# Side-chain changes in a minibinder for riboflavin kinase

The target is riboflavin kinase from an Actinomycetes bacterium, an enzyme that phosphorylates riboflavin. Its site consists mainly of β-strands, with neighbouring loops and the end of the chain.

Target sequence: MSNGLAEPIVSFLITGVVERGDQRGRTLGMPTANVAVARHAAFPDEGVYAGVVTLADRSRHCAAVSIGRRPTFYAEGFELCEAHLLDFEGDLYGQQIEVLLTHHLRGQTRFDGIDDLIQQMRDDCDLARRSVNIDFDADIE

Starting binder, 71 residues: QEPGPFPFVLPLPRDPDDPEGQAVFIARAREILAMYPRLRAELRRIAGDDPTPEQLRDVLFRAARRQIAAQ

Co-folded model of the target and the binder:
């Protein structure tokens, strides 16, 4: 049995400018920083991941990150990375960020009700906190 | 002139001895460099015509970090 840690993966570096995300996360008290990237075979499989987000001020934050196509978004050409930063409050809209995915938490799940969705999001955050060790080696450059 | 940074996704193999992971990384790194002429020129300056996988990684990470720091 794992020690409550998610499975490490081949890491993925995703970078881009934060777009205004879906209002649903903000309404539920779990806002996301959303980055859209052109579709590519190297993009990680759909699912929920844990990782580290680096902001413009070089601060690093543990994050739970949803990877997937939105059915009602532009249907063609883009994959969506929705990062919820666990210890951050603020609006990142329009800022350049770096998202490093390090652990796979689960596949995408459909929920019949909002209470189940909220509970799963909280569980994802708890697992991400336990799984990610923000690296003291800040110099990836 | 290329505005930067540009969004991209880059897989990073965890095991340097995994040849399939390295091949995927190299192919994607070259695609990203083809999209961004300034990065391609910088890589050529550093590594010439035959960059190592580490040089590919360093150029792409340095470019991403430089853009973040410039904000």
């Amino acid at each position: 049995m794992s020690n409550g840690l998610a499975e490490p993966i081949v890491s993925f570096l995703i970078t881009g400018v934060v777009e205004r995300g879906d209002q649903r996360g903000r309404t539920l008290g779990m806002p996301t920083a959303n980055v859209a990237v052109a579709r590519h075979a190297a993009f990680p499989d759909e699912g929920v991941y844990a990782g580290v987000v680096t902001l413009a001020d070089r601060s690093r934050h543990c994050a739970a990150v949803s990877i997937g196509r939105r059915p009602t978004f532009y249907a063609e050409g883009f994959e969506l990375c929705e990062a919820h930063l666990l210890d951050f409050e603020g609006d990142l809209y329009g800022q350049q960020i770096e998202v490093l995915l390090t652990h796979h938490l689960r596949g995408q799940t459909r929920f019949d009700g909002i209470d189940d969705l909220i509970q799963q999001m909280r569980d994802d955050c708890d697992l991400a906190r336990r799984s990610v060790n923000i690296d003291f080696d800040a110099d990836i450059e | 002139q290329e505005p930067g940074p540009f969004p991209f996704v880059l897989p990073l193999p965890r095991d340097p001895d995994d040849p399939e992971g390295q091949a995927v990384f190299i192919a994607r790194a070259r695609e990203i460099l083809a999209m961004y002429p300034r990065l391609r020129a910088e890589l050529r300056r550093i590594a010439g015509d035959d960059p190592t996988p580490e040089q590919l990684r360093d150029v792409l990470f340095r470019a991403a970090r430089r853009q973040i720091a410039a904000q």

All structures and binding effects described here come from computation, and none has been measured in a laboratory.

A short binder strand, residues 8–12, pairs with the target's S11–T15. The binder's first helix meets target H40, and its third lies near target E98 and I140. Every change is made in the binder and compared with the baseline, the best design so far, which is initially the starting sequence.

## P11I

What happens when isoleucine replaces the proline in the binder's strand?

Predicted binding is reduced, and the change is dropped. P11 rests against target F12 and A42, whereas the variant has no reliable pose from which to read contacts. Both residues are nonpolar, so proline's compact ring or its restraint on the backbone may be what matters.

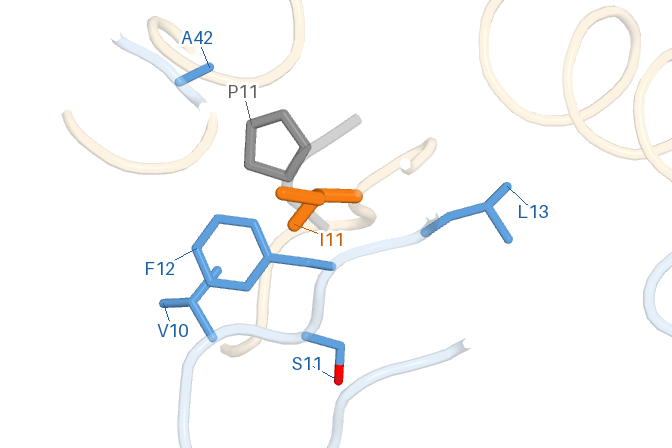
P11I laid onto the baseline pose near target F12 and A42, with the old side chain gray, the new one orange and target residues blue. These views use one predicted model apiece and draw its polar contacts as dashes; some don't hold up in repeat predictions, and the text doesn't count them.

## P5L+L12M

How does the binder fare with leucine in its opening loop and methionine in its strand?

The pair is predicted to impair binding. In the baseline, P5 touches target Q96, while L12 lies against target S11 and shares a backbone hydrogen bond with it. The variant's placement is uncertain. Both replacements add flexibility, but neither can be blamed individually.

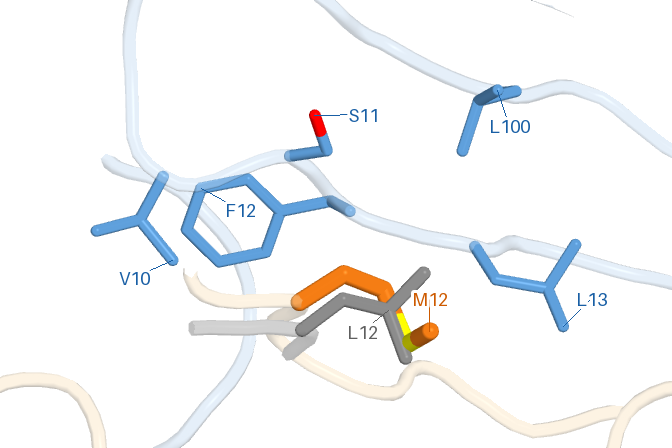
L12M beside target V10, S11, L13 and L100.

## F6W+R14V

What follows from altering the loops on both sides of the strand?

Predicted binding is reduced, with no dependable pose. Binder F6 only grazes target T15, and binder R14 leans on target V10. Tryptophan adds bulk while valine removes reach and charge, and either could be responsible.

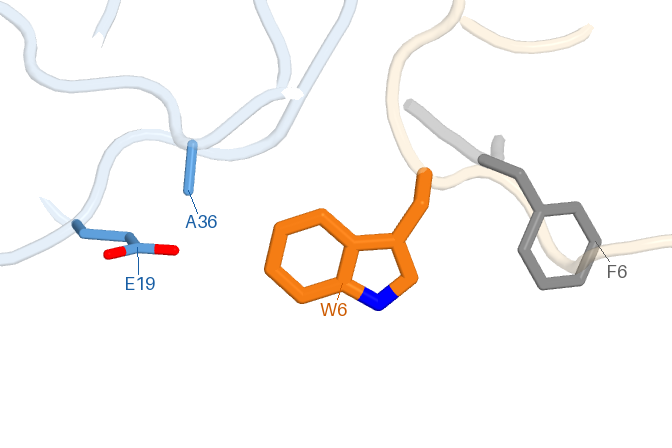
F6W with target E19 and A36.

## F8L

What does exchanging this aromatic strand residue for leucine do?

It is predicted to impair binding. F8 covers target L13 and T15, and its backbone hydrogen-bonds to T15. The leucine design cannot be placed with confidence, which suggests that the broad, flat ring helps seat the strand.

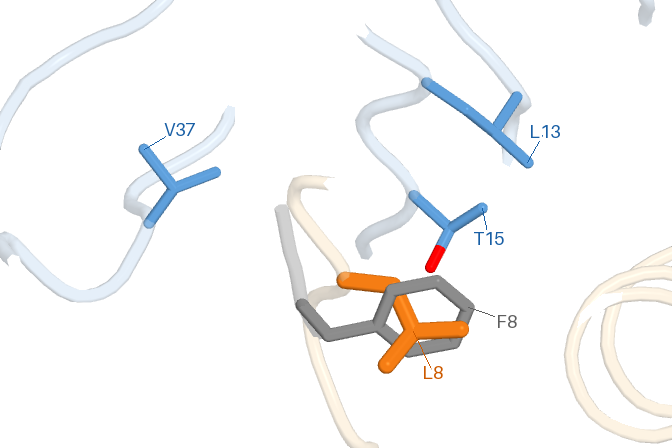
F8L near target L13, T15 and V37.

## E31L

How does a nonpolar side chain fare at this position in the first helix?

Predicted binding is reduced. Binder E31 touches target H40 and hydrogen-bonds to it. Leucine cannot make that bond and may suit this polar spot poorly, though no trustworthy pose is available to confirm the idea.

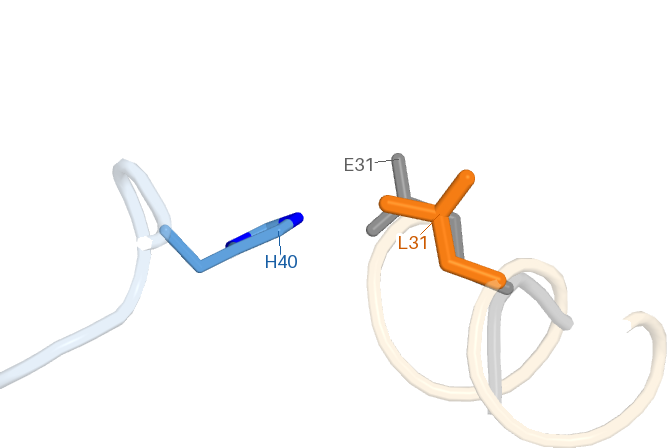
E31L laid onto the baseline pose beside target H40.

## R65Q

What is the effect of removing a positive charge from the third helix?

Predicted binding is essentially unchanged, so the baseline stays. R65 forms a salt bridge with target E98 and touches target E141, but also sits near the positive target R60. Glutamine only brushes the two glutamates, while binder I68 and Q71 gain contact with target I97 and Q95, respectively. The lost attraction may be offset by less repulsion and this new packing.

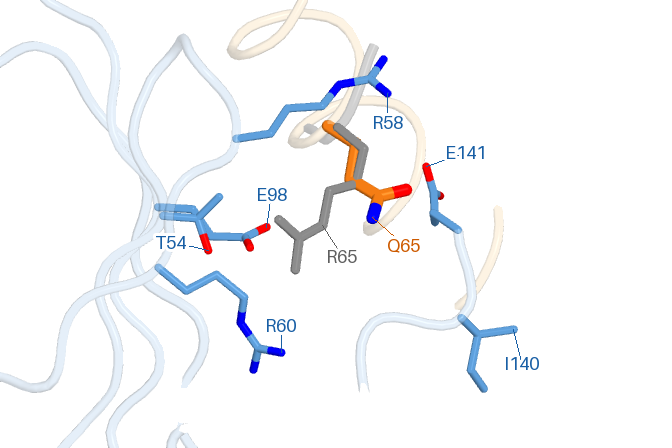
R65Q among target R60, E98, I140 and E141.

## F8I

What if position 8 holds a β-branched residue?

Isoleucine is predicted to impair binding. No clear pose replaces the one in which F8 lies over target L13 and T15. Isoleucine generally favors strands, so this result, together with leucine's, points to the ring's shape as more important than hydrophobicity or strand preference alone.

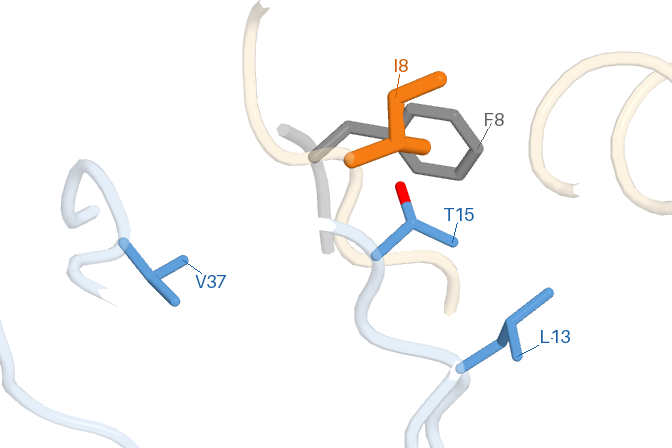
F8I near target L13, T15 and V37.

## A69E

What does a negative charge near the binder's end do?

It leaves predicted binding about level and is not kept. Neither A69 nor E69 makes steady contact with the target. Binder Q67 gains packing on target Q96, while binder R14 and E31 lose their packing on target V10 and H40, and binder R65 loses its salt bridge to target E98. These shifts have little net effect.

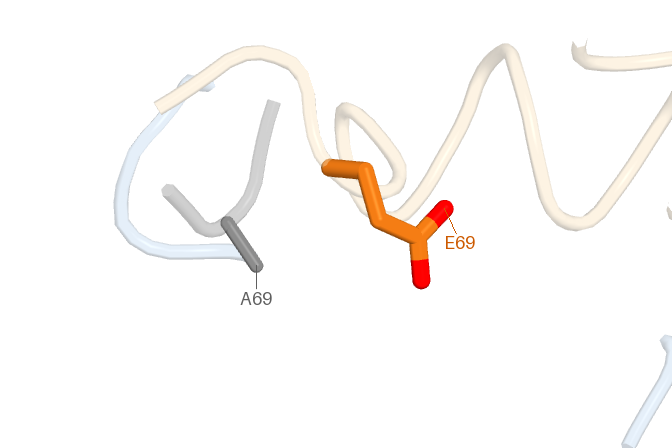
A69E with the old binder laid onto the new pose, and no target residue close enough to draw.

## L10I+L12E

How does the strand respond to a β-branched residue and an acidic one together?

Predicted binding is reduced, and the pose becomes uncertain. Binder L10 and L12 make backbone hydrogen bonds with target L13 and S11. The replacements could in principle keep those bonds, so altered shape or charge may unsettle the pairing. Their separate effects are unknown.

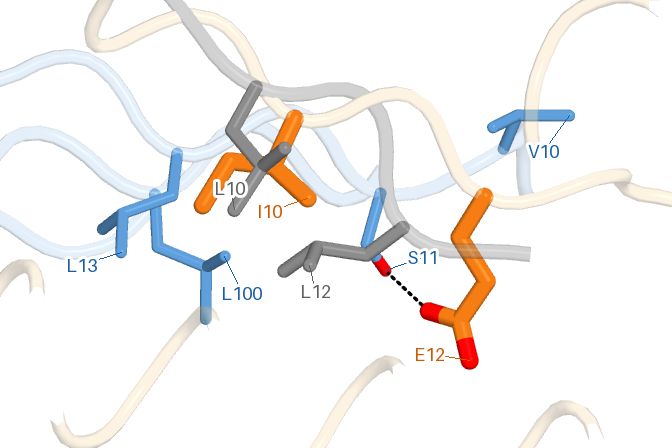
L10I+L12E near target V10, S11, L13 and L100.

## F8L+I68V

What happens when leucine at position 8 accompanies a shorter residue in the third helix?

The combination is predicted to impair binding and yields no convincing pose. Binder I68 has no steady target contact in the baseline. Removing the F8 ring from target L13 and T15 could account for the result, since F8L alone behaves similarly.

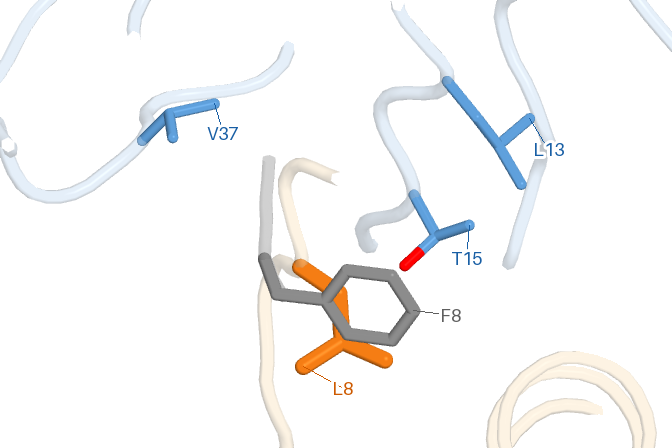
F8L, from the combined design, near target L13, T15 and V37.

## L12F+R65Q

How does an aromatic residue at position 12 combine with glutamine at 65?

Predicted binding is reduced, and the new contacts cannot be read reliably. Because R65Q alone is about neutral, suspicion falls on L12F, although it is not tested singly. A rigid ring may fit poorly where leucine lies against target S11.

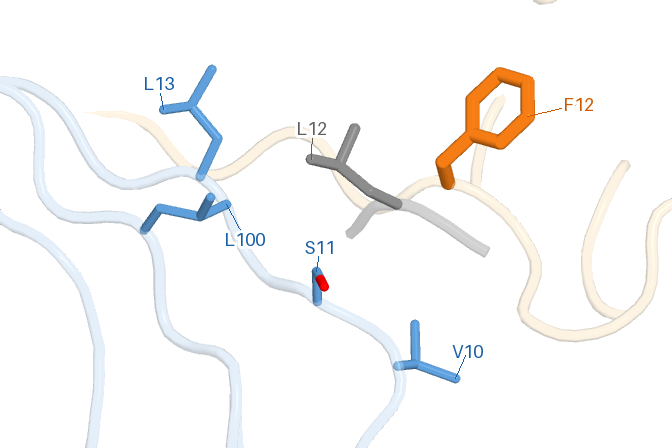
L12F laid onto the baseline pose near target V10, S11, L13 and L100.

## R14F

What comes of placing phenylalanine in the loop after the strand?

The change is predicted to impair binding, with no settled pose. Binder R14 packs against target V10, which might seem to invite a hydrophobic partner. With valine also part of an unfavorable design, the position may need arginine's flexible stem or polar tip.

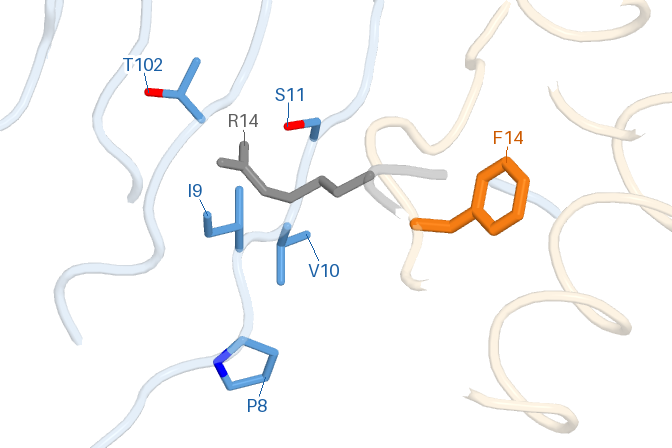
R14F near target I9, V10, S11 and T102.

## I68V

What does shortening this helix residue do by itself?

Predicted binding stays about the same, and I68 is retained. Where isoleucine has no steady contact, valine meets target L55, A56, Q96 and I97, while binder E31 loses its packing on target H40. A longer list of contacts does not necessarily mean better predicted binding.

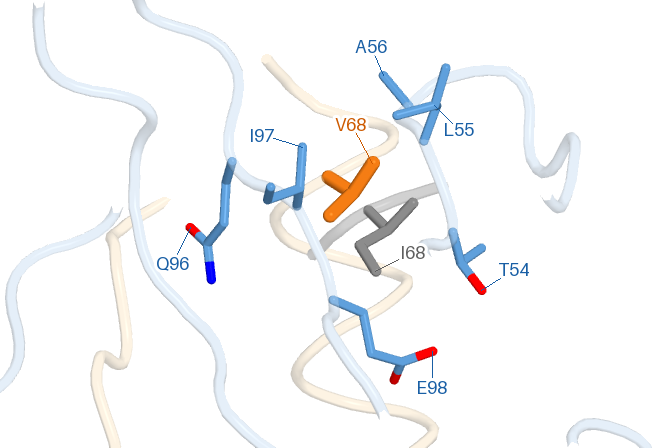
I68V beside target L55, A56, Q96 and I97.

## A64V

What is the effect of enlarging an alanine in the third helix?

Predicted binding is greatly improved, and this design becomes the baseline. A64 has no steady target contact, but valine reaches target T15. Its extra methyl groups plausibly fill a gap between the helix and the target's strand.

Elsewhere, binder V9, L10 and I68 gain packing on target A42, L13 and L55, respectively. Binder R28 and E31 lose packing on target A42 and H40, suggesting that the whole binder settles a little differently.

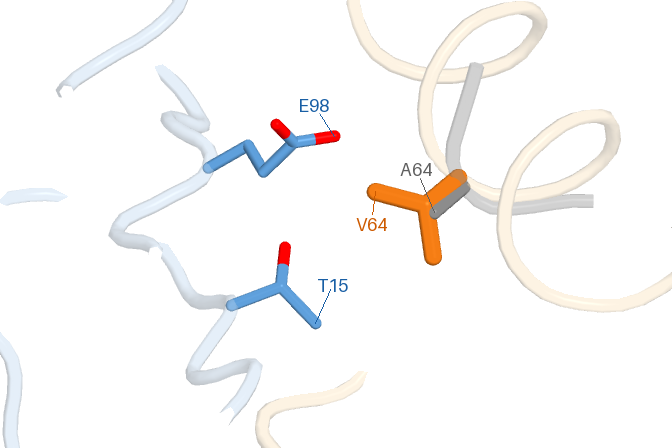
A64V with target T15 and E98.

## F6L+R28Y

How does the new baseline respond to leucine in the opening loop and tyrosine in the first helix?

Predicted binding is sharply reduced, and both changes are set aside. Binder F6 only skims target T15 and Q96, whereas binder R28 lies against target H40 and hydrogen-bonds to it. Tyrosine may be unable to reproduce that arrangement, but without a credible pose this design cannot separate the two effects.

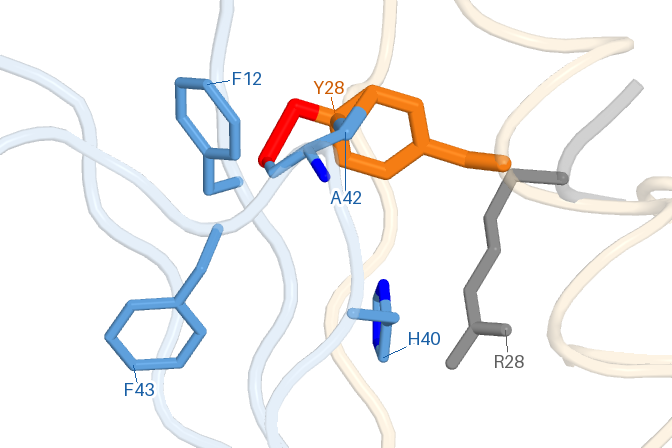
R28Y near target F12, H40, A42 and F43.

## F6L+P7A

What if the same leucine is paired with alanine next door?

The pair is predicted to improve binding and joins A64V in the baseline. Position 6 goes from glancing contact to a hydrogen bond with target Q96 involving the backbone. Position 7 gives up packing on target V37 and only brushes target T15 and G16. The loop may be freer to adjust, though neither change earns the credit alone.

Binder V9 trades target A42 for F12, and binder Q67 takes up contact with target Q96 as binder P5 leaves it. Binder E31 loses its hydrogen bond to target H40, so that bond alone may not explain the E31L result. Leucine's acceptability here also makes R28Y the likelier problem in the previous design.

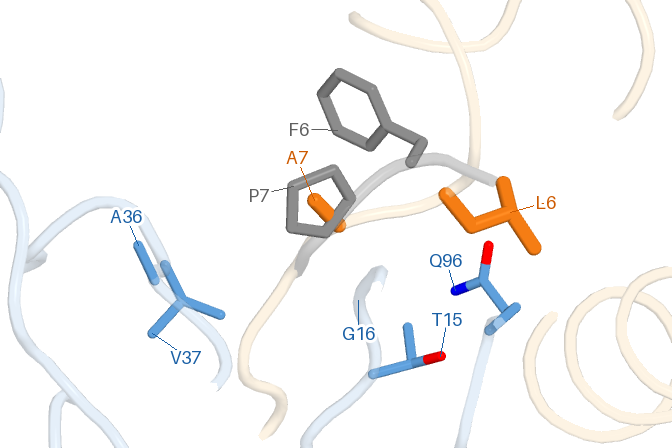
F6L+P7A near target T15, G16, V37 and Q96.

## F8M+R65Y

What happens with methionine in the strand and tyrosine in the third helix?

Predicted binding is strongly reduced, no pose is secure, and the baseline stands. The changes remove both the F8 ring from target T15 and the salt bridges that binder R65 now makes with target E98 and E141. The result fits the other replacements of F8, but tyrosine may contribute too.

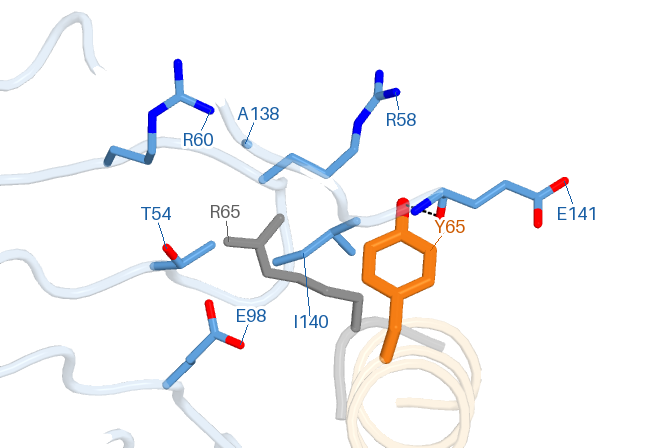
R65Y among target R60, E98, A138, I140 and E141.

## F61V

What does a smaller hydrophobic residue do at this position in the third helix?

Predicted binding is improved, and the change is kept. F61 contacts target L13 and I140, while valine keeps only I140. Binder R65 gains a hydrogen bond to the backbone of target A138, and binder L10 and Q67 lose packing on target L13 and Q96. Less bulk may let the end of the target chain fit better against the helix.

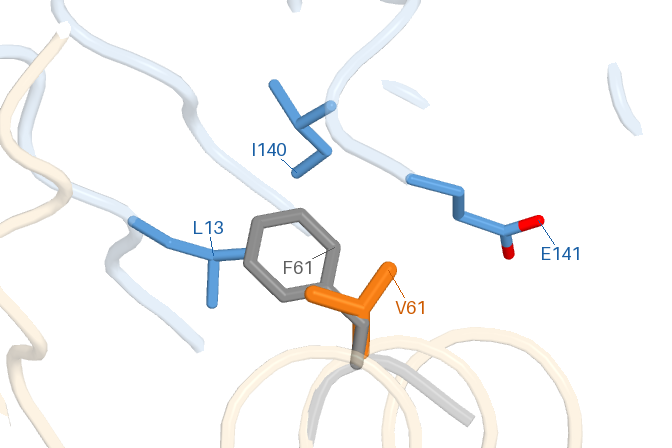
F61V beside target L13, I140 and E141.

## The resulting binder

The best design carries F6L+P7A+F61V+A64V. Its predicted binding is greatly improved over the start, and its interface is modelled with confidence.

Final sequence: QEPGPLAFVLPLPRDPDDPEGQAVFIARAREILAMYPRLRAELRRIAGDDPTPEQLRDVLVRAVRRQIAAQ

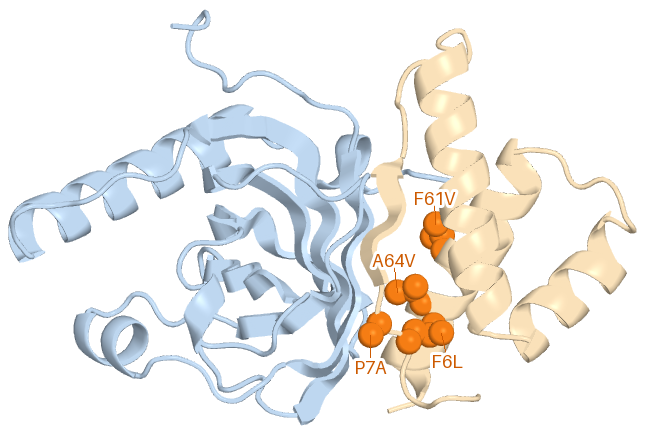
The final complex, with the target pale blue, the binder pale orange and side chains that differ from the start as orange spheres.

## What this target wants

The predictions favor a binder strand whose residues 8, 10 and 12 pair through the backbone with target T15, L13 and S11. Phenylalanine is preferred at 8 and proline at 11, while V9 nestles among target F12, I14, V37 and F43. The leucines at 10 and 12 are best retained, though the evidence comes only from combined changes. Ahead of the strand, L6 and A7 are favored as a pair.

In the third helix, the predictions favor compact hydrophobic side chains: valine at 64 against target T15 and E98, and valine at 61 against target I140. Position 68 accepts isoleucine or valine near target L55 and I97. Binder R65 pairs with target E98, although glutamine does about as well in the starting design.

Long polar residues appear to suit the edges, with binder R14 near target I9, binder R28 at target H40, and glutamate kept at 31. The predictions argue against making these positions hydrophobic or aromatic, replacing the ring at 8 with an aliphatic chain, or exchanging P11 for isoleucine.